# Side-chain edits in a minibinder against a cupin domain-containing protein

The target was a cupin domain-containing protein from Burkholderiaceae.

Target sequence: MIKTESNAVLLKPDTIKTHERGGGARTTPLVGKGAGATAFITGYTEFGGGAEIPFHHHNAEESVVLIDGEAIFDIDGQSIPVKKGDATFIPPNVPHRFRNASATAPMKILWIYGSTDASRTLVETGETRPIAAEHNS

Starting minibinder sequence: SRPLSEMTAAEHKQNIDNRKIHLRYFQRFLRRLQAKKVKSDTDREWIAISKRLIRVIKKSLAAYQVARRRALARQ

Structure prediction before any mutation:
Amino acid sequence: MIKTESNAVLLKPDTIKTHERGGGARTTPLVGKGAGATAFITGYTEFGGGAEIPFHHHNAEESVVLIDGEAIFDIDGQSIPVKKGDATFIPPNVPHRFRNASATAPMKILWIYGSTDASRTLVETGETRPIAAEHNS
Amino acid sequence: SRPLSEMTAAEHKQNIDNRKIHLRYFQRFLRRLQAKKVKSDTDREWIAISKRLIRVIKKSLAAYQVARRRALARQ
Repeated sequence: MIKTESNAVLLKPDTIKTHERGGGARTTPLVGKGAGATAFITGYTEFGGGAEIPFHHHNAEESVVLIDGEAIFDIDGQSIPVKKGDATFIPPNVPHRFRNASATAPMKILWIYGSTDASRTLVETGETRPIAAEHNS
Repeated sequence: SRPLSEMTAAEHKQNIDNRKIHLRYFQRFLRRLQAKKVKSDTDREWIAISKRLIRVIKKSLAAYQVARRRALARQ
């Protein structure tokens, strides 16, 4: 991390540890408390071919931008194709998931949560964990 | 993860509230999708997903409710 006199930071993802999420997903945290942020967190998640994350919700607003590959966004009874450059806004407490639309090609998302204390609740299990804690394993 | 016996009544209440949010959400969608006269393949997939998730949500909700009653009895 490169830090300036005014406490701005530049994060270089190739120097940041990637965390396995299971199910063929890997997460690289970016902006968060460690960078001095108080209002939001960001990171990348990469999905191998055929990978998906289970249905979940967050207690914070989320935006997801698809930066590589192709995805399917499952929300509110819809399964919406997502192309590179598309962005979502997801309100708190709305169950959703993203799936890699390709069985073989990887996909990559940028996620943004509007809280440094954001948590995720899995629909399948009912378990809730802070987003930051998922990146410490 | 923490065993349910080590969680407080307030923590169990939060889990119960989250389970109820999920239950109401999927039950509403399932009723709406089942009422459609013509169902797409996507509708059928969502019906199947919703039925499975409702089943697992109800099971965990019941477990959290038991755990909360036990935690309150210890106070």

Every structure and binding effect described here was computed, and none was measured.

## 1. I49M

The first candidate put a flexible methionine in place of I49, on the binder's second helix, where the branched isoleucine lay against the target's F55. The prediction was essentially unchanged, so the starting design remained the running best.

M49 met the same ring. New contacts appeared along the binder's first helix, from N18, I21 and H22 to target H57, N93 and T121 respectively, but brought no advantage. Either hydrophobic side chain seemed adequate for covering F55.

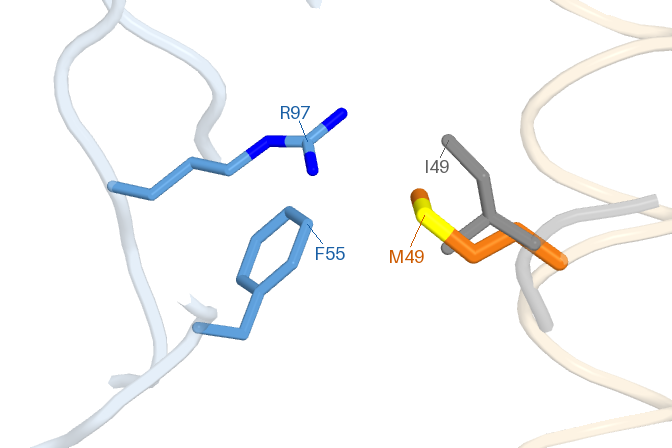
I49M beside target F55 and R97, with the old side chain in gray, the new one in orange and the target's residues in blue. Dashes in these pictures mark polar contacts in a single prediction; a bond that most other predictions lack is treated as absent in the text.

## 2. I21Y

On the binder's first helix, I21 only grazed the target's N93, and this edit made it a tyrosine. The result was a large predicted gain, and the candidate became the running best.

Y21 rested against target H57 and hydrogen-bonded to the backbone of N93, while binder R19 lost its hydrogen bond to the backbone of target L122. Reach probably explained the gain: a long aromatic side chain tipped with a hydroxyl could span the gap and make a bond unavailable to isoleucine.

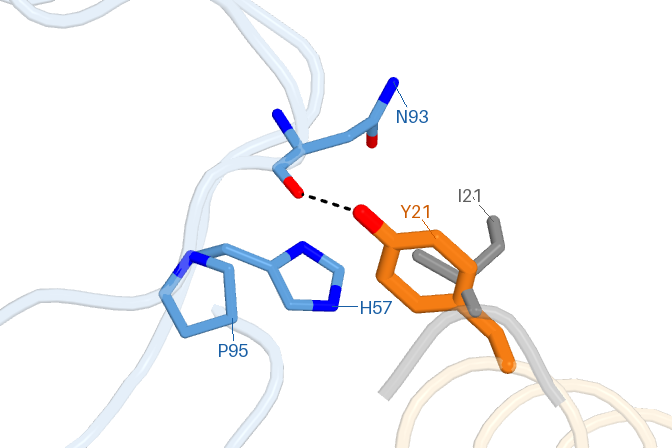
I21Y with target residues H57, N93 and P95.

## 3. R19L

Leucine next replaced R19, a first-helix residue that lay along target T125 and G126 and hydrogen-bonded to the backbone of V123. This candidate came out ahead in the prediction, and L19 was carried forward with Y21.

The leucine kept the contact with T125 and G126 without the hydrogen bond. Nearby, binder H22 now bonded to the V123 backbone, and binder N15 met G126. On the second helix, L53 lost contact with target V123, Y64 lost a bond to the T125 backbone, and R52 came close to the like-charged target R97. With so many shifts the cause was uncertain, but this stretch of the target may have preferred a nonpolar neighbour to a charged one.

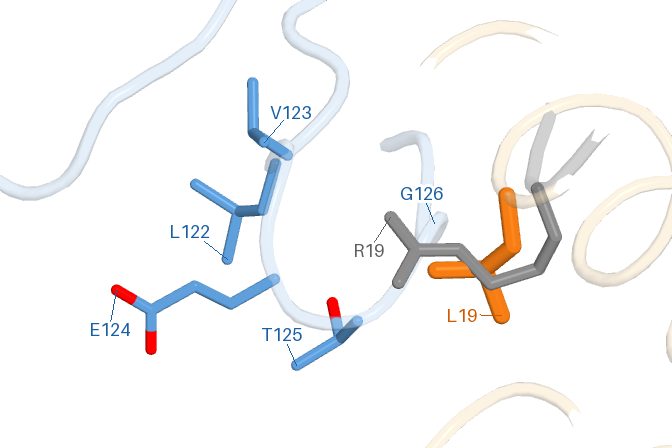
R19L alongside the target segment from L122 to G126.

## 4. Y64N

The binder's Y64, on the second helix, was hydrogen-bonded to target E127 when it was shortened to asparagine. The edit was predicted to boost binding, and it joined Y21 and L19 in the running best.

N64 made only a glancing contact with target T125, and the bond to E127 was gone. The contacts did not explain the gain, although the bulky ring may have been awkward to accommodate there.

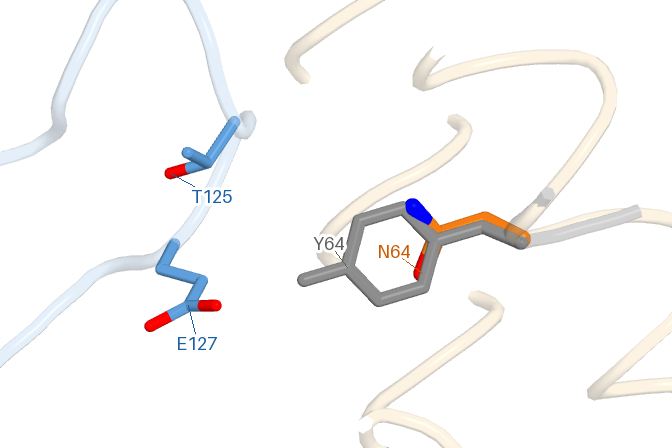
Y64N near target T125 and E127.

## 5. S1N

Asparagine was tried in place of S1, which sat in the binder's N-terminal loop and just brushed target E127. The candidate finished level with the running best in silico and was set aside.

N1 had an equally faint contact, now with target R129. The chain end was probably too loosely engaged for one small polar residue to matter over another.

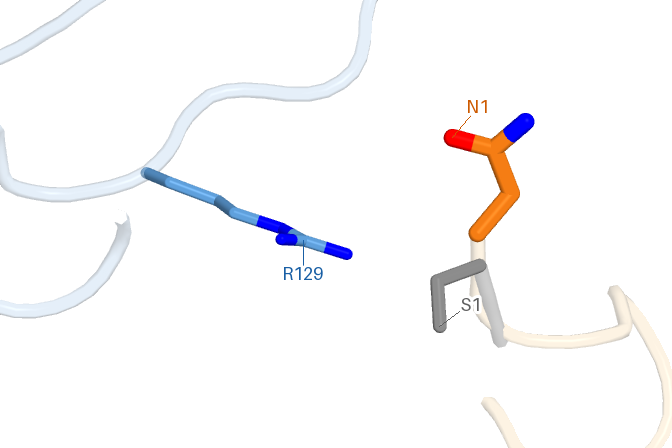
S1N with target R129.

## 6. F26Y

This edit added a hydroxyl to F26, whose ring extended from the first helix onto target P95 and V123. Predicted binding hardly moved, and phenylalanine stayed.

Y26 covered the same residues, while binder W46 lost its contact with target I75. The shared aromatic ring likely did the work on this nonpolar patch, and the hydroxyl found no hydrogen-bond partner on the target.

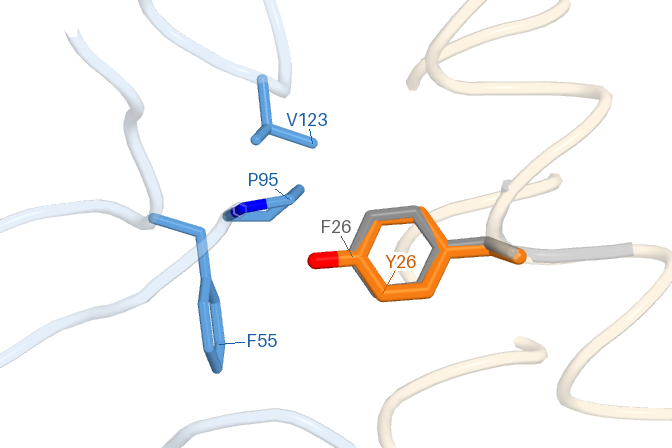
F26Y among target F55, P95 and V123.

## 7. E45Q

E45, on the second helix, had no consistent contact with the target, and a change to glutamine removed its charge while preserving its shape. There was neither a predicted gain nor a loss, so the edit was dropped.

Q45 did not engage the target either, which suggested that charge at this position mattered little to the interface.

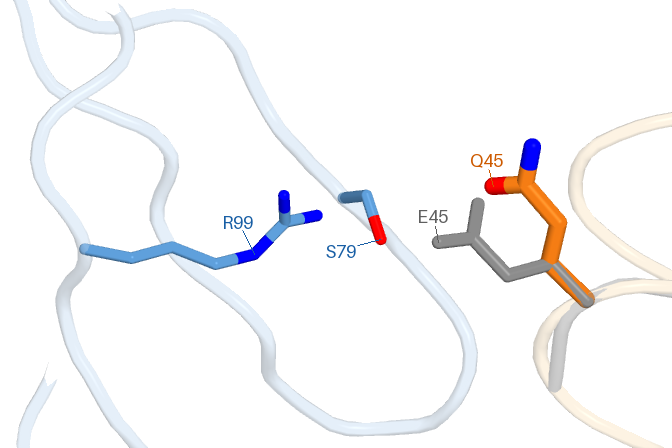
E45Q shown with target S79 and R99.

## 8. T42V

Valine replaced the similarly shaped T42, a second-helix residue that skimmed target G77 and S79. The two designs performed about equally in silico, and T42 was retained.

V42 lay at the fringe of target G77, Q78 and S79. Trading a hydroxyl for a methyl can pay when the group becomes buried, but this one presumably stayed too far from the target.

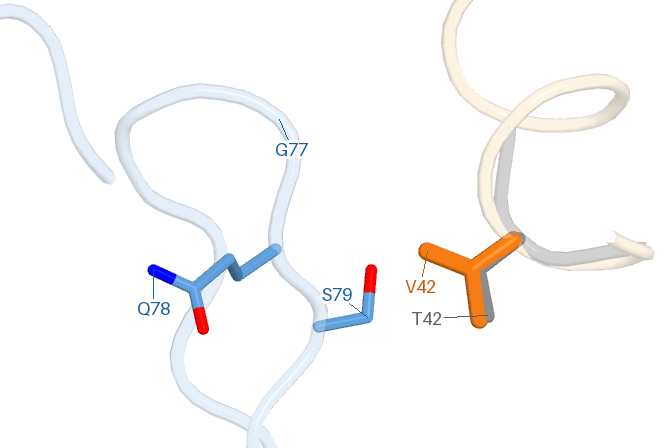
T42V beside target G77, Q78 and S79.

## 9. S1H

The binder's terminal S1, with its marginal contact to target E127, was changed to histidine. In the prediction this made no appreciable difference, and the running best stood.

H1 likewise scarcely reached E127. Histidine can pair with a carboxylate, but a mobile terminus was probably a poor platform for holding it in place.

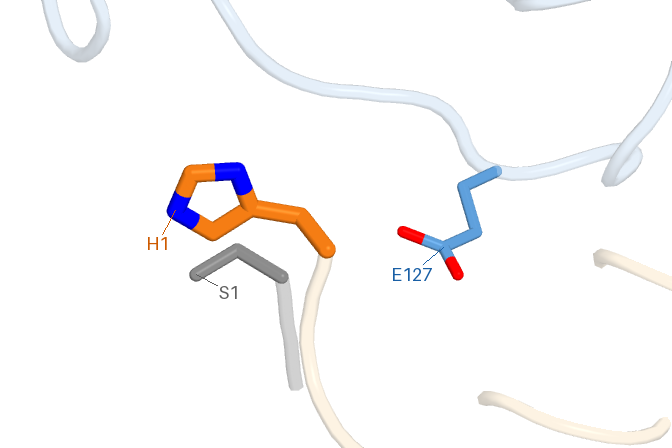
S1H near target E127.

## 10. W46E

W46, on the second helix, spread across target F55, D74, I75, G77 and Q78 and hydrogen-bonded to S79. With glutamate in its place, the candidate came out about even in the prediction, and the tryptophan was kept.

E46 still touched G77 and Q78 and bonded to both the side chain and backbone of S79, though it sat near the negative charge of D74. Elsewhere, binder Y21 met target P95, binder Y25 bonded to the backbone of target D76, and binder F26 reached target F55. These additions may have offset the lost aromatic surface and the charge repulsion.

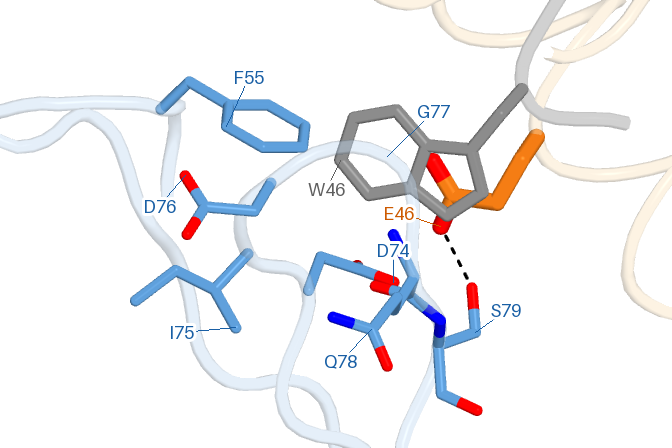
W46E with target F55 and the segment from D74 to S79.

## 11. Q14Y

The first helix's Q14, in light contact with target G126 and T128, became tyrosine. Predicted binding held steady, and the edit was not carried forward.

Y14 settled against T128 but made no hydrogen bond to the target, unlike the tyrosine at binder position 21. Laying a ring on a small polar residue apparently added too little to count.

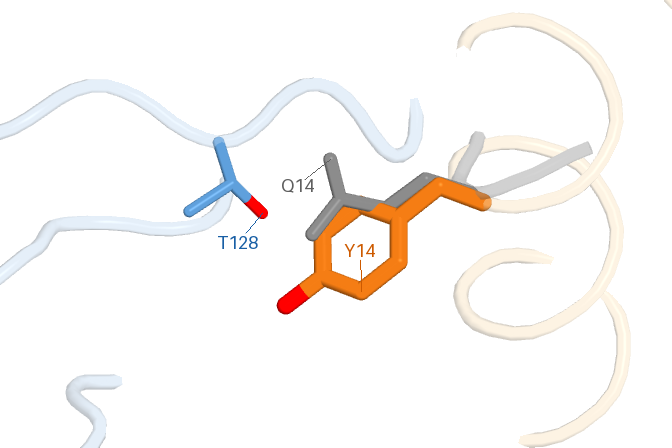
Q14Y next to target T128.

## 12. F29P

Proline was substituted for F29, which leaned from the first helix against target D76 and G77. The candidate roughly matched the running best in silico, and F29 remained.

P29 had no lasting contact with the target, so the phenyl ring may have contributed little. Proline also lacks the backbone NH that a helix uses for hydrogen bonding, and the contacts did not show why it carried no evident cost here.

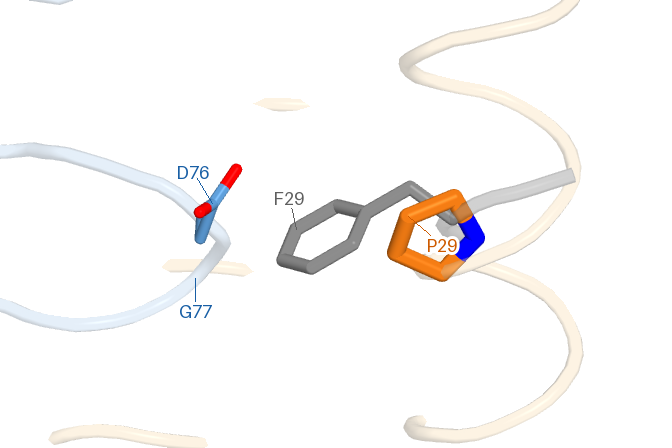
F29P with target D76 and G77.

## 13. V56I

V56, on the second helix, rested against target E124 and was lengthened by one carbon to isoleucine. The prediction did not separate the two, leaving valine in place.

I56 touched E124 and found no further partner. The smaller branched side chain probably already covered what was within reach.

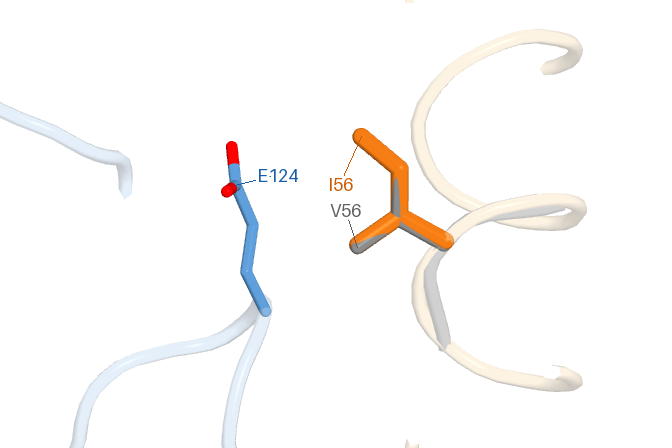
V56I beside target E124.

## 14. W46Y

Tyrosine was tried at binder W46, whose indole contacted target F55, D74, I75, G77 and Q78 and bonded to S79. The computed outcome was a near tie, and the running best kept its tryptophan.

Y46 held on to D74, G77 and Q78 and bonded to the G77 backbone, giving up F55, I75 and S79. Binder Y21 gained contact with target P95, and binder Y25 lay against target D76 and bonded to its backbone. As with glutamate, other binder residues seemed able to compensate for a smaller side chain.

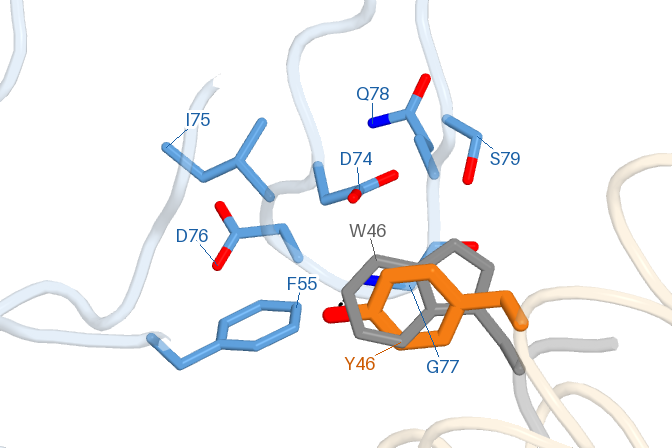
W46Y shown with target F55 and residues D74 through S79.

## 15. S60K

Lysine replaced S60, a second-helix residue hydrogen-bonded to the backbone of target E124. The edit was predicted to leave binding much as it was, and it was not adopted.

K60 lay against target T125 without the serine's bond, and binder I57 lost touch with target V123. The new contact from lysine's long chain may have roughly balanced those losses.

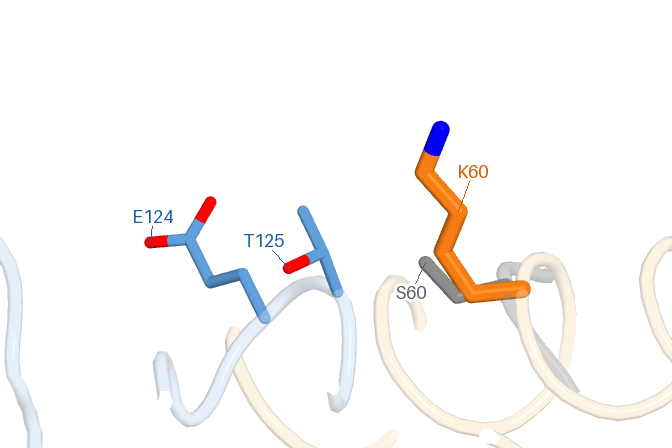
S60K near target E124 and T125.

## 16. H22N

H22, on the first helix, sat against target H57 and V123, hydrogen-bonding to the former's side chain and the latter's backbone. Changing it to asparagine gave a candidate on a par with the running best in the prediction, so histidine stayed.

N22 preserved those bonds and added one to the backbone of target L122, but no longer pressed against H57. Binder L53 also regained contact with V123. The amide could evidently mimic the hydrogen bonding of the imidazole, which may have mattered more than the ring itself.

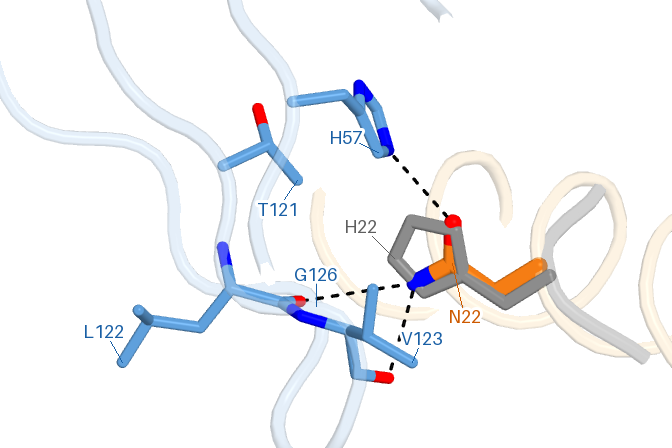
H22N among target H57, T121, L122, V123 and G126.

## 17. L19K

The first helix's L19, lying along target T125 and G126, was changed to lysine. This candidate underperformed by a wide margin in silico, and leucine was retained.

K19 kept those contacts and even added a hydrogen bond to the T125 backbone, so the contacts alone did not account for the loss. Since arginine had also fared worse than leucine, a plausible reason was the cost of stripping water from a positive charge with no salt bridge to repay it.

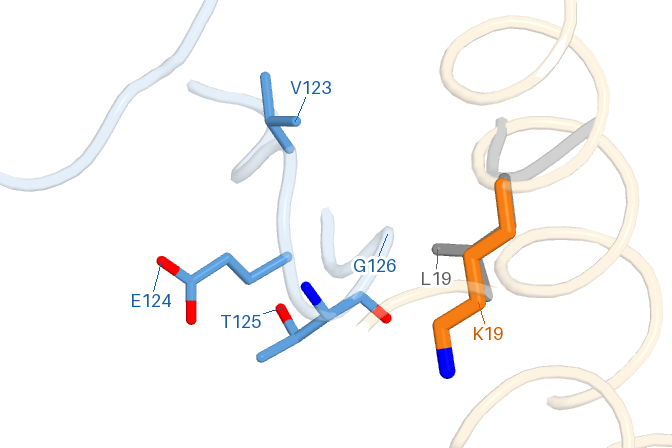
L19K alongside target V123, E124, T125 and G126.

## The best design and what the predictions favored

The best design overall carried I21Y, R19L and Y64N. It came out far ahead of the start in the prediction, with a confidently modelled interface.

Final sequence: SRPLSEMTAAEHKQNIDNLKYHLRYFQRFLRRLQAKKVKSDTDREWIAISKRLIRVIKKSLAANQVARRRALARQ

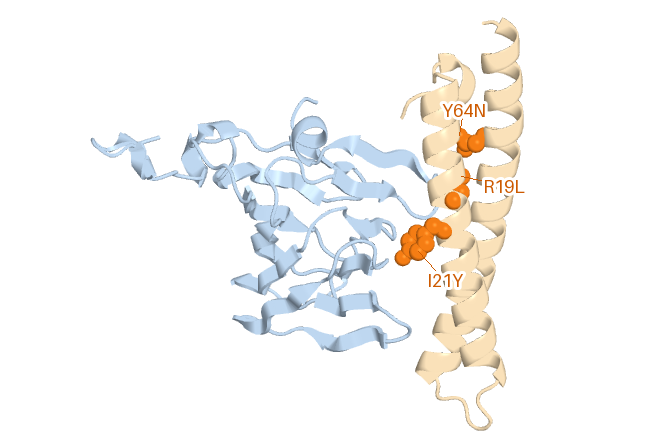
The whole final complex, with the target in pale blue, the binder in pale orange and the side chains that differ from the start as orange spheres.

The clearest preferences lay on the binder's first helix. The predictions favored tyrosine at 21, long enough to hydrogen-bond to the backbone of target N93, and nonpolar leucine at 19, against target T125 and G126. Position 22 accepted histidine or asparagine, each bonding to target H57 and the V123 backbone, and position 26 accepted either aromatic ring tried over target P95 and V123. Binder N18 and Y25 bonded to target T128 and D76 respectively, but were never varied.

On the second helix, the hydrophobic side chains tried at 49 and 56 served about equally against target F55 and E124. The unedited L53 and I57 extended that surface, and R52 formed a salt bridge with target E124. Position 46 made broad contact yet tolerated tryptophan, tyrosine or glutamate, each with a hydrogen bond to the target. Edits at binder positions 1, 14, 29, 42, 45 and 60 made little predicted difference.

The choices to avoid, by these predictions, were isoleucine at 21, a bulky tyrosine in place of asparagine at 64, and a positive side chain at 19, even one that offered the target an extra hydrogen bond.